Engineer: The target is arsenate reductase: MSTDNHWATDACTLPSEQQPLREAEFAELFAASLRSVERVAPTRLRLLLDASARAETVRLTEAESSCCSFFTFTIGEAAPGRIGVDIAVPRAQVPVLDGLARQASALVRP

The starting binder is a nanobody, numbered sequentially along its chain: EVQLVESGGGLVQPGGSLTLSCAASGFTFSIHIMAWYRQAPGKKRELVAGVSRLGITVYMDSVKGRFTISRDNAKNSVYLQMNSLRAEDTAVYYCAAREKYDLKHAYWGQGTLVTVSS

Structure prediction before any mutation:
């Protein structure tokens, strides 16, 4: 049970067998567009992505929020050519954020 | 009409290899996430491996290093190379296609049986 766990396996409305595929969608976005990862607090992660990824980022984070309401995504202009994504979770969901942060750090392309 | 047709299942000894294939039609293959699931008798269906539209792969822990998923967008096909097979890999294997962002809905194939037995 816990040995097949990835960050997207927490209590969400997305069935557990689909959660690794959502992780693949985030991996795709990060590999293509992610420029920096900063853990600003145990409950908060800040990502910097290419501005060209704005539409895809909005759609993916909206899809994730609709199934996992404990995420708070805030997307905005961070610098010319860049967007920022702030990700916040309640304290109970820090392990989920830890997993997402590990994935992002593995795929960042400064 | 959406169709996913699996092939390549069969009987194999422990330690052996098989390649599963899934031919797809009736939808825009190149923008779907493709996946293999398996279901052993009396057990829940489980994701084995998935591949995103741009080639990002995921695997369940028990198959990492032994199974490889790949896709060929020109042939509308997805493959599962299974090496170092074990008795616990015995199951019906299903090809699935999922529209990105809407992972609650999927198209399914009919399944192909893999039996790993001495």
């Amino acid at each position: 049970m816990s040995t097949d766990n990835h960050w997207a396996t927490d209590a969400c409305t997305l069935p557990s067998e689909q959660q690794p595929l959502r992780e693949a969608e985030f991996a795709e976005l990060f590999a293509a567009s992610l420029r920096s990862v900063e853990r600003v607090a145990p409950t908060r992660l800040r990502l910097l992505l290419d501005a060209s990824a704005r539409a895809e980022t909005v759609r993916l984070t909206e899809a994730e929020s609709s199934c996992c309401s404990f995420f708070t995504f805030t997307i905005g202009e961070a610098a010319p050519g860049r967007i920022g994504v702030d990700i916040a979770v309640p304290r109970a969901q820090v392990p989920v954020l830890d997993g997402l942060a590990r994935q992002a750090s593995a795929l960042v392309r400064p | 009409e959406v169709q996913l047709v699996e092939s390549g299942g069969g009987l194999v000894q422990p330690g052996g290899s098989l390649t599963l294939s899934c031919a797809a039609s009736g939808f825009t293959f190149s923008i779907h996430i493709m996946a293999w699931y398996r279901q052993a008798p009396g057990k829940k269906r489980e994701l084995v491996a998935g591949v995103s539209r741009l080639g990002i792969t995921v695997y369940m822990d028990s198959v990492k290093g032994r199974f490889t998923i790949s896709r060929d967008n020109a042939k509308n096909s997805v493959y599962l190379q299974m090496n170092s097979l074990r008795a616990e890999d015995t199951a019906v294997y299903y090809c699935a296609a999922r529209e990105k962002y809407d992972l609650k809905h999927a198209y399914w194939g009919q399944g192909t049986l893999v039996t790993v037995s001495s």

Analyst: All structures and binding outcomes here are predictions, with no experimental measurements behind them.

Engineer: How does the binder fare with Ile56Val + Tyr101Gln, in its CDR2 and CDR3 loops?

Analyst: It comes out far behind the start in the prediction. Binder Ile56 originally rests against target Ala27 and Glu28, while Tyr101 lies against target Glu25, Arg59 and Leu60 and makes backbone hydrogen bonds to Arg22 and Glu25. The mutant cannot be placed reliably. Both changes shrink a contacting side chain, so lost packing is plausible, but their effects cannot be separated.

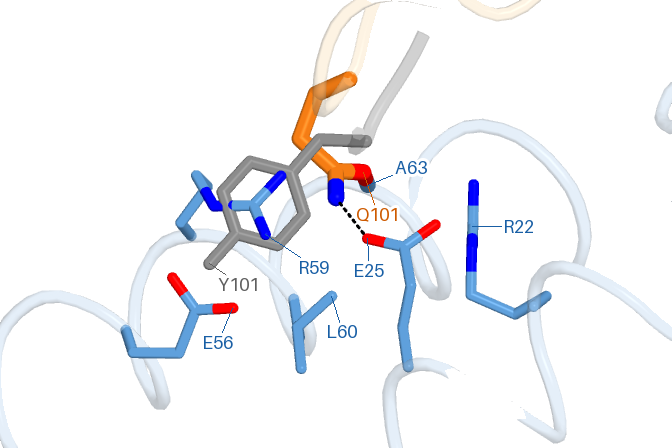
Tyr101Gln, with the old side chain gray, the new one orange, and target Arg22, Glu25, Arg59 and Leu60 among the residues in blue. Dashes in these pictures mark polar contacts in a single prediction; the text goes by what most predictions agree on, which may be fewer bonds.

Engineer: What about Arg53Lys + Lys100Leu, also in CDR2 and CDR3?

Analyst: That mutant ranks lower than the start. Binder Arg53 forms salt bridges with target Glu28 and Glu56, while Lys100 only grazes target Glu25. No dependable arrangement emerges afterward. Shortening one positive side chain and removing another charge may suit this acidic patch poorly, though either change could be responsible.

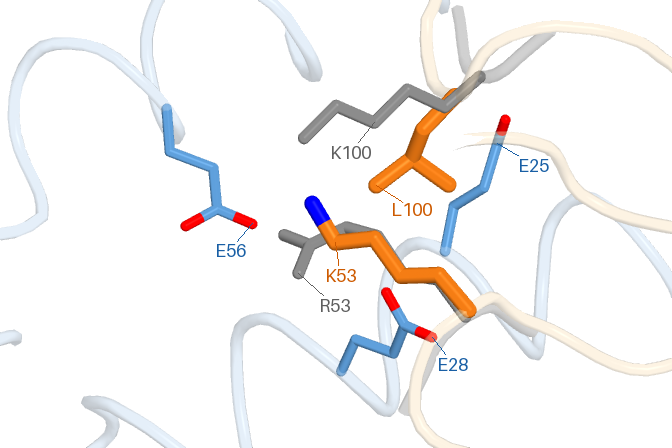
Arg53Lys + Lys100Leu, with target Glu25, Glu28 and Glu56.

Engineer: What does Arg98Thr do in CDR3?

Analyst: The modelled interaction gets weaker. Binder Arg98 hydrogen-bonds to target Gln18 and lies against both it and Leu21. Threonine's contacts are uncertain, but its short, branched side chain may be unable to reach that surface.

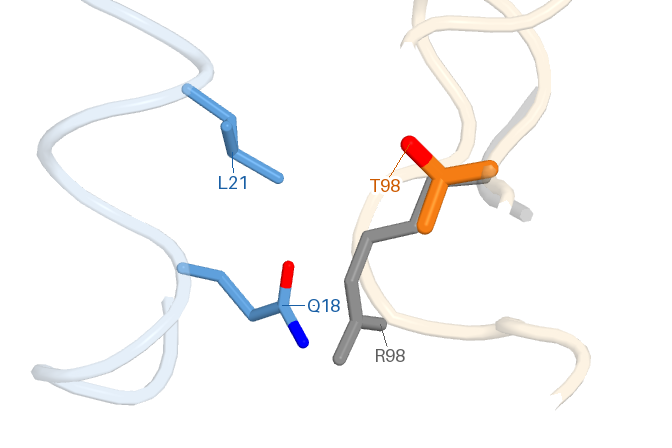
Arg98Thr, with target Gln18 and Leu21.

Engineer: And Ser52Glu in CDR2?

Analyst: It falls behind in the prediction, so the start remains the running best. Binder Ser52 touches target Glu28 and hydrogen-bonds to it. The mutant has no trustworthy placement, but a larger, negative side chain would probably crowd and repel that glutamate.

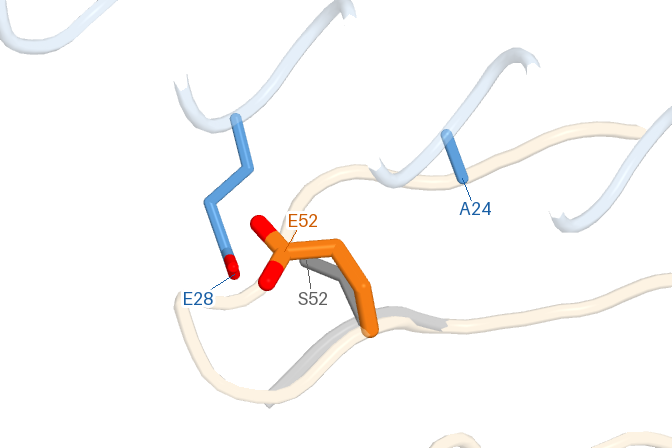
Ser52Glu laid onto the earlier design's pose, with target Ala24 and Glu28.

Engineer: How about Ser52Thr at the same position?

Analyst: This ranks higher and becomes the running best. Binder Thr52 keeps the hydrogen bond to target Glu28, and its packing shifts from that residue to Ala24. Threonine retains serine's hydroxyl and adds a methyl group, which likely suits the small nonpolar alanine on this target helix.

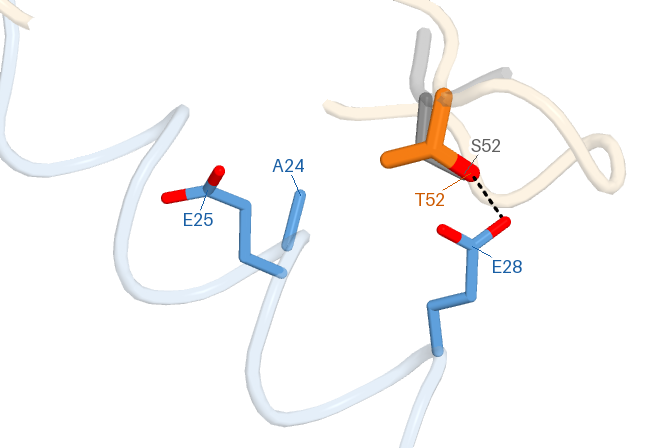
Ser52Thr, with target Ala24, Glu25 and Glu28.

Engineer: With Thr52 carried forward, what happens with Tyr101Asp in CDR3?

Analyst: The modelled interaction gets much weaker. In the running best, binder Tyr101 sits against target Glu25, Arg59 and Leu60, with a backbone hydrogen bond to Glu25. Where the mutant would sit is unclear. Aspartate removes the broad ring and would bring negative charge near target Glu25, and both could be costly.

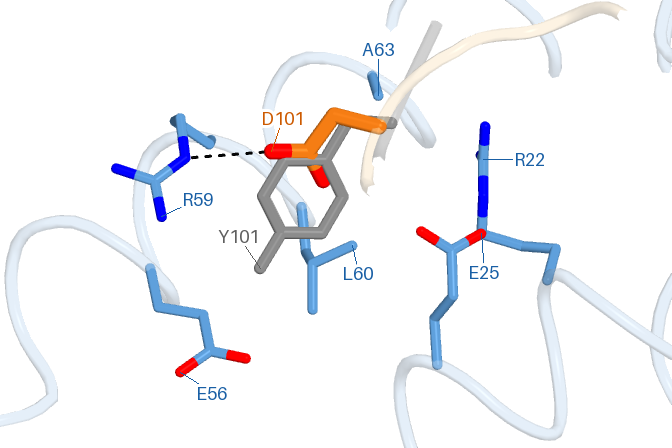
Tyr101Asp, with target residues including Glu25, Arg59 and Leu60.

Engineer: Where does Ile33Ala, in CDR1, rank?

Analyst: Far lower than the running best. Binder Ile33 nestles against target Leu21 and Glu25, about a helical turn apart. The alanine mutant yields no reliable complex. A lone methyl probably cannot fill the space that isoleucine occupies, leaving nonpolar surface uncovered.

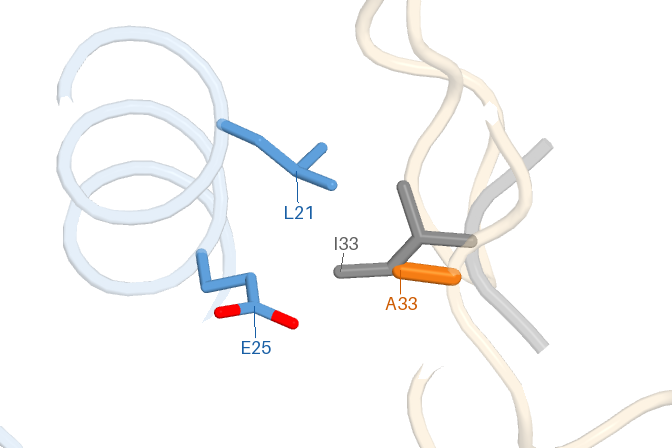
Ile33Ala, with target Leu21 and Glu25.

Engineer: Back in CDR3, what about Tyr101Phe?

Analyst: It comes out about level, so tyrosine stays. Binder Phe101 keeps the contacts with target Glu25, Arg59 and Leu60, and adds contact with Glu56 and a backbone hydrogen bond to Arg22, without a clear benefit. Alongside the aspartate mutant and the pair containing glutamine, this suggests that the ring matters and its hydroxyl is dispensable.

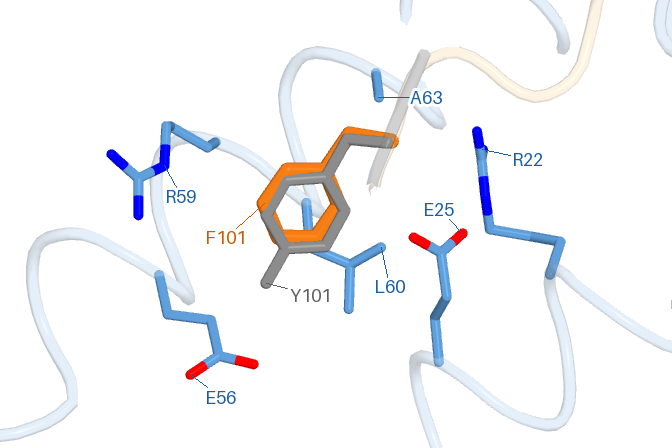
Tyr101Phe, with target residues including Arg22, Glu25, Glu56, Arg59 and Leu60.

Engineer: How does Arg98Leu compare?

Analyst: The ranking is essentially unchanged, and Arg98 stays. In the running best, that binder arginine touches and hydrogen-bonds to target Gln18. Leucine leans on target Leu21 instead, while binder Leu103 gains a backbone hydrogen bond to Gln18. This looks like an even trade, with leucine offering nonpolar reach that threonine lacks.

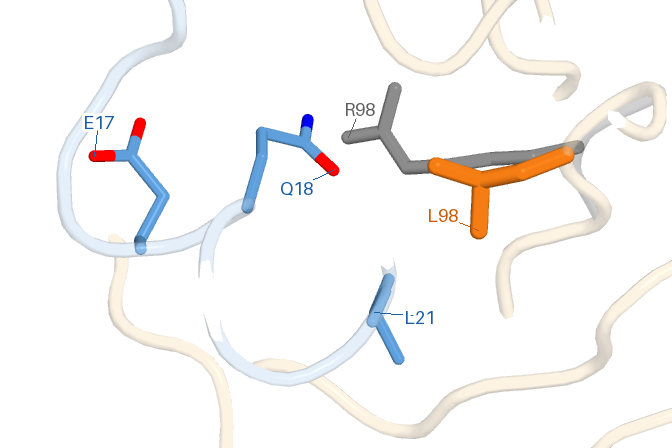
Arg98Leu, with target Glu17, Gln18 and Leu21.

Engineer: What comes of Thr28Ile in the binder's CDR1?

Analyst: It roughly ties with the running best and is not kept. Neither threonine nor isoleucine makes lasting contact with the target here, so the extra nonpolar surface presumably has nothing to cover.

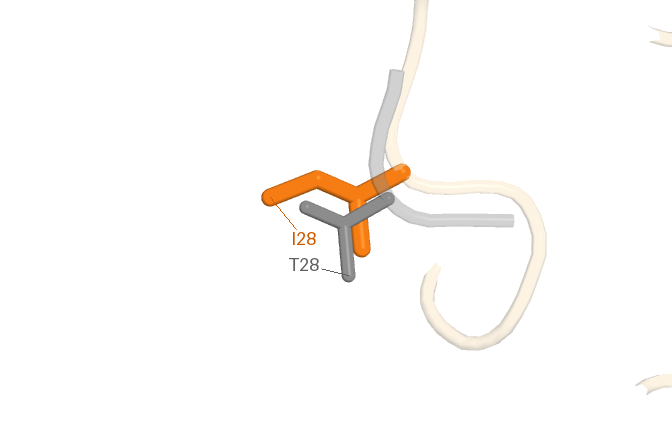
Thr28Ile, with no target residue close enough to be drawn.

Engineer: And Lys100Arg in CDR3?

Analyst: That comes out ahead in the prediction and joins Thr52 in the running best. In the Thr52 design, binder Lys100 already forms a salt bridge with target Glu56. Arginine keeps it but also comes close to target Arg59, a like charge, so the contacts alone do not explain the gain. Its broader charged group may meet the glutamate with better geometry.

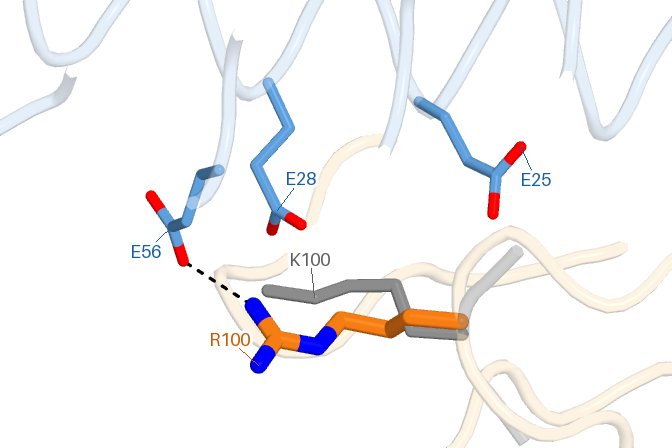
Lys100Arg, with target Glu25, Glu28 and Glu56.

Engineer: What does Tyr59Arg do in the binder's CDR2?

Analyst: The modelled interaction holds about steady, and tyrosine stays. Binder Tyr59 only brushes target Ser2, and arginine finds no consistent partner. Elsewhere, binder framework residue Tyr37 loses contact with target Glu17, apparently at little cost.

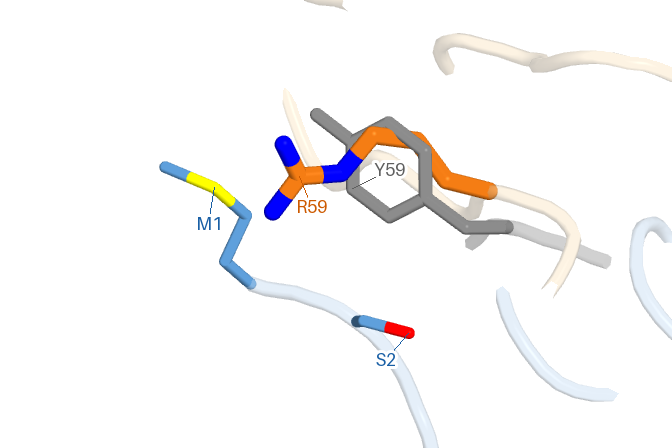
Tyr59Arg, with target Met1 and Ser2.

Engineer: How does Arg98Phe + Lys104Phe fare, with both changes in CDR3?

Analyst: The modelled interaction gets stronger, and both are carried forward. Binder Arg98 touches only target Gln18 at this stage, whereas Phe98 covers Gln18 and Leu21. Binder Lys104 has no stable partner, but Phe104 settles against target Thr13, Leu14 and Pro15 in a loop and Cys67 in a helix. Binder Leu103 also gains contact with target Gln18. The rings plausibly bury more nonpolar surface, though this mutant cannot apportion the credit.

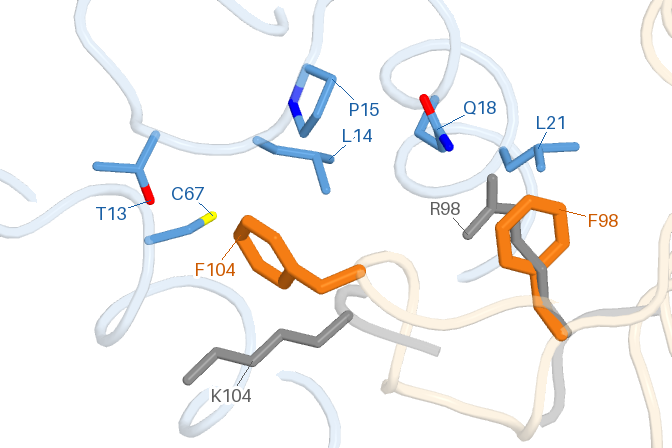
Arg98Phe + Lys104Phe, with target Thr13, Leu14, Pro15, Gln18, Leu21 and Cys67.

Engineer: What if Phe98Arg restores the arginine while Phe104 stays?

Analyst: The mutant ranks lower, so Phe98 is retained. Arginine touches and hydrogen-bonds to target Gln18 but gives up Leu21, and binder Ile33 loses Leu21 too. Binder Tyr37 gains a hydrogen bond to target Gln18 and binder Thr52 gains packing against target Glu28, yet these do not compensate. This isolates a benefit from Phe98, probably from covering the target leucine. It leaves Phe104's own contribution unsettled.

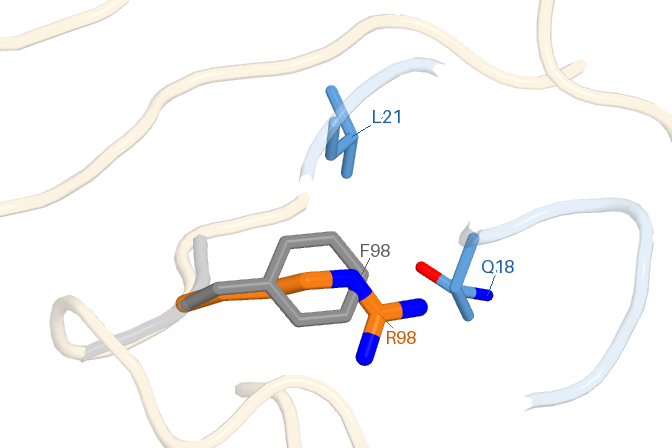
Phe98Arg, with target Gln18 and Leu21.

Engineer: What about Val58Tyr + Arg100His, in CDR2 and CDR3?

Analyst: The prediction puts it behind the running best. Binder Val58 fits against target Pro20 and Ala24, while tyrosine keeps only Pro20. Binder His100 loses arginine's salt bridge to target Glu56 and merely skims Glu25, Glu56 and Arg59. Tyrosine may be too bulky, and histidine is shorter and mostly uncharged, but neither can be blamed alone.

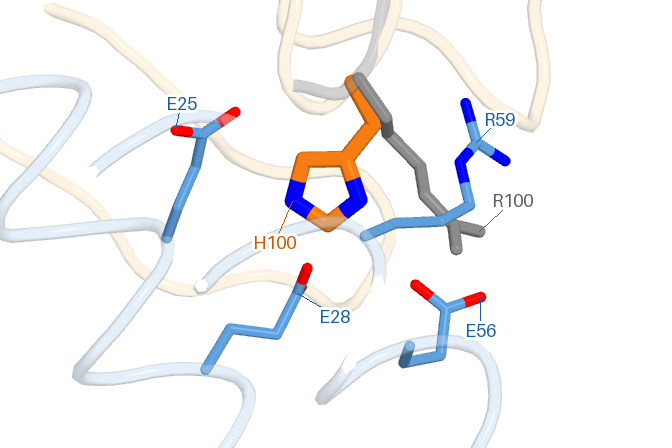
Arg100His, with target Glu25, Glu28, Glu56 and Arg59.

Engineer: And Arg53Tyr in CDR2?

Analyst: The modelled interaction weakens, and arginine stays. Binder Arg53 forms a salt bridge with target Glu56, whereas tyrosine simply rests against target Glu28. Binder Ile56 also loses contact with target Ala27. A neutral ring seems a poor substitute for charge pairing here.

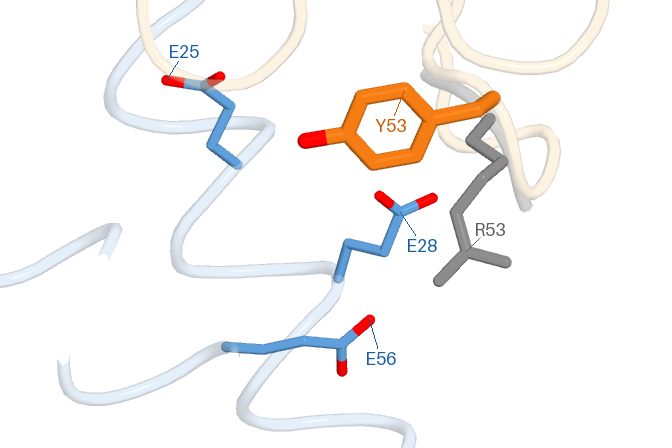
Arg53Tyr, with target Glu25, Glu28 and Glu56.

Engineer: Which design ranks highest overall?

Analyst: The one carrying Ser52Thr + Arg98Phe + Lys100Arg + Lys104Phe. It comes out far ahead of the start in the prediction, with moderate confidence in its modelled interface.

Its sequence is: EVQLVESGGGLVQPGGSLTLSCAASGFTFSIHIMAWYRQAPGKKRELVAGVTRLGITVYMDSVKGRFTISRDNAKNSVYLQMNSLRAEDTAVYYCAAFERYDLFHAYWGQGTLVTVSS

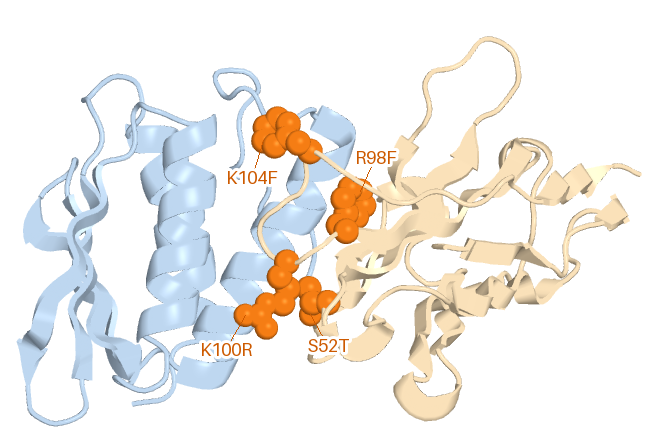
The whole final complex, with the target pale blue, the binder pale orange and side chains that differ from the start as orange spheres.

Engineer: What does this target want from a binder?

Analyst: The predictions favor nonpolar cover around target Leu21, supplied by binder Ile33 and Phe98, with Leu47 and Leu103 alongside. They favor an aromatic ring at binder position 101, either tyrosine or phenylalanine, against target Glu25, Arg59 and Leu60. Binder Phe104 extends the packing toward target Leu14 and Pro15, while binder Ile56 and Val58 cover the helix around target Ala24, although support for those three comes from paired changes.

At the acidic patch, they favor a small hydroxyl-bearing residue at binder position 52, threonine over serine, to hydrogen-bond with target Glu28. Arginines at binder positions 53 and 100 provide long, positive side chains that reach target Glu56.

They argue against negative charge at binder positions 52 and 101, short side chains at 33 and 98, and trading the charge at 53 for a ring. The changes at binder positions 28 and 59, which scarcely meet the target, make little predicted difference.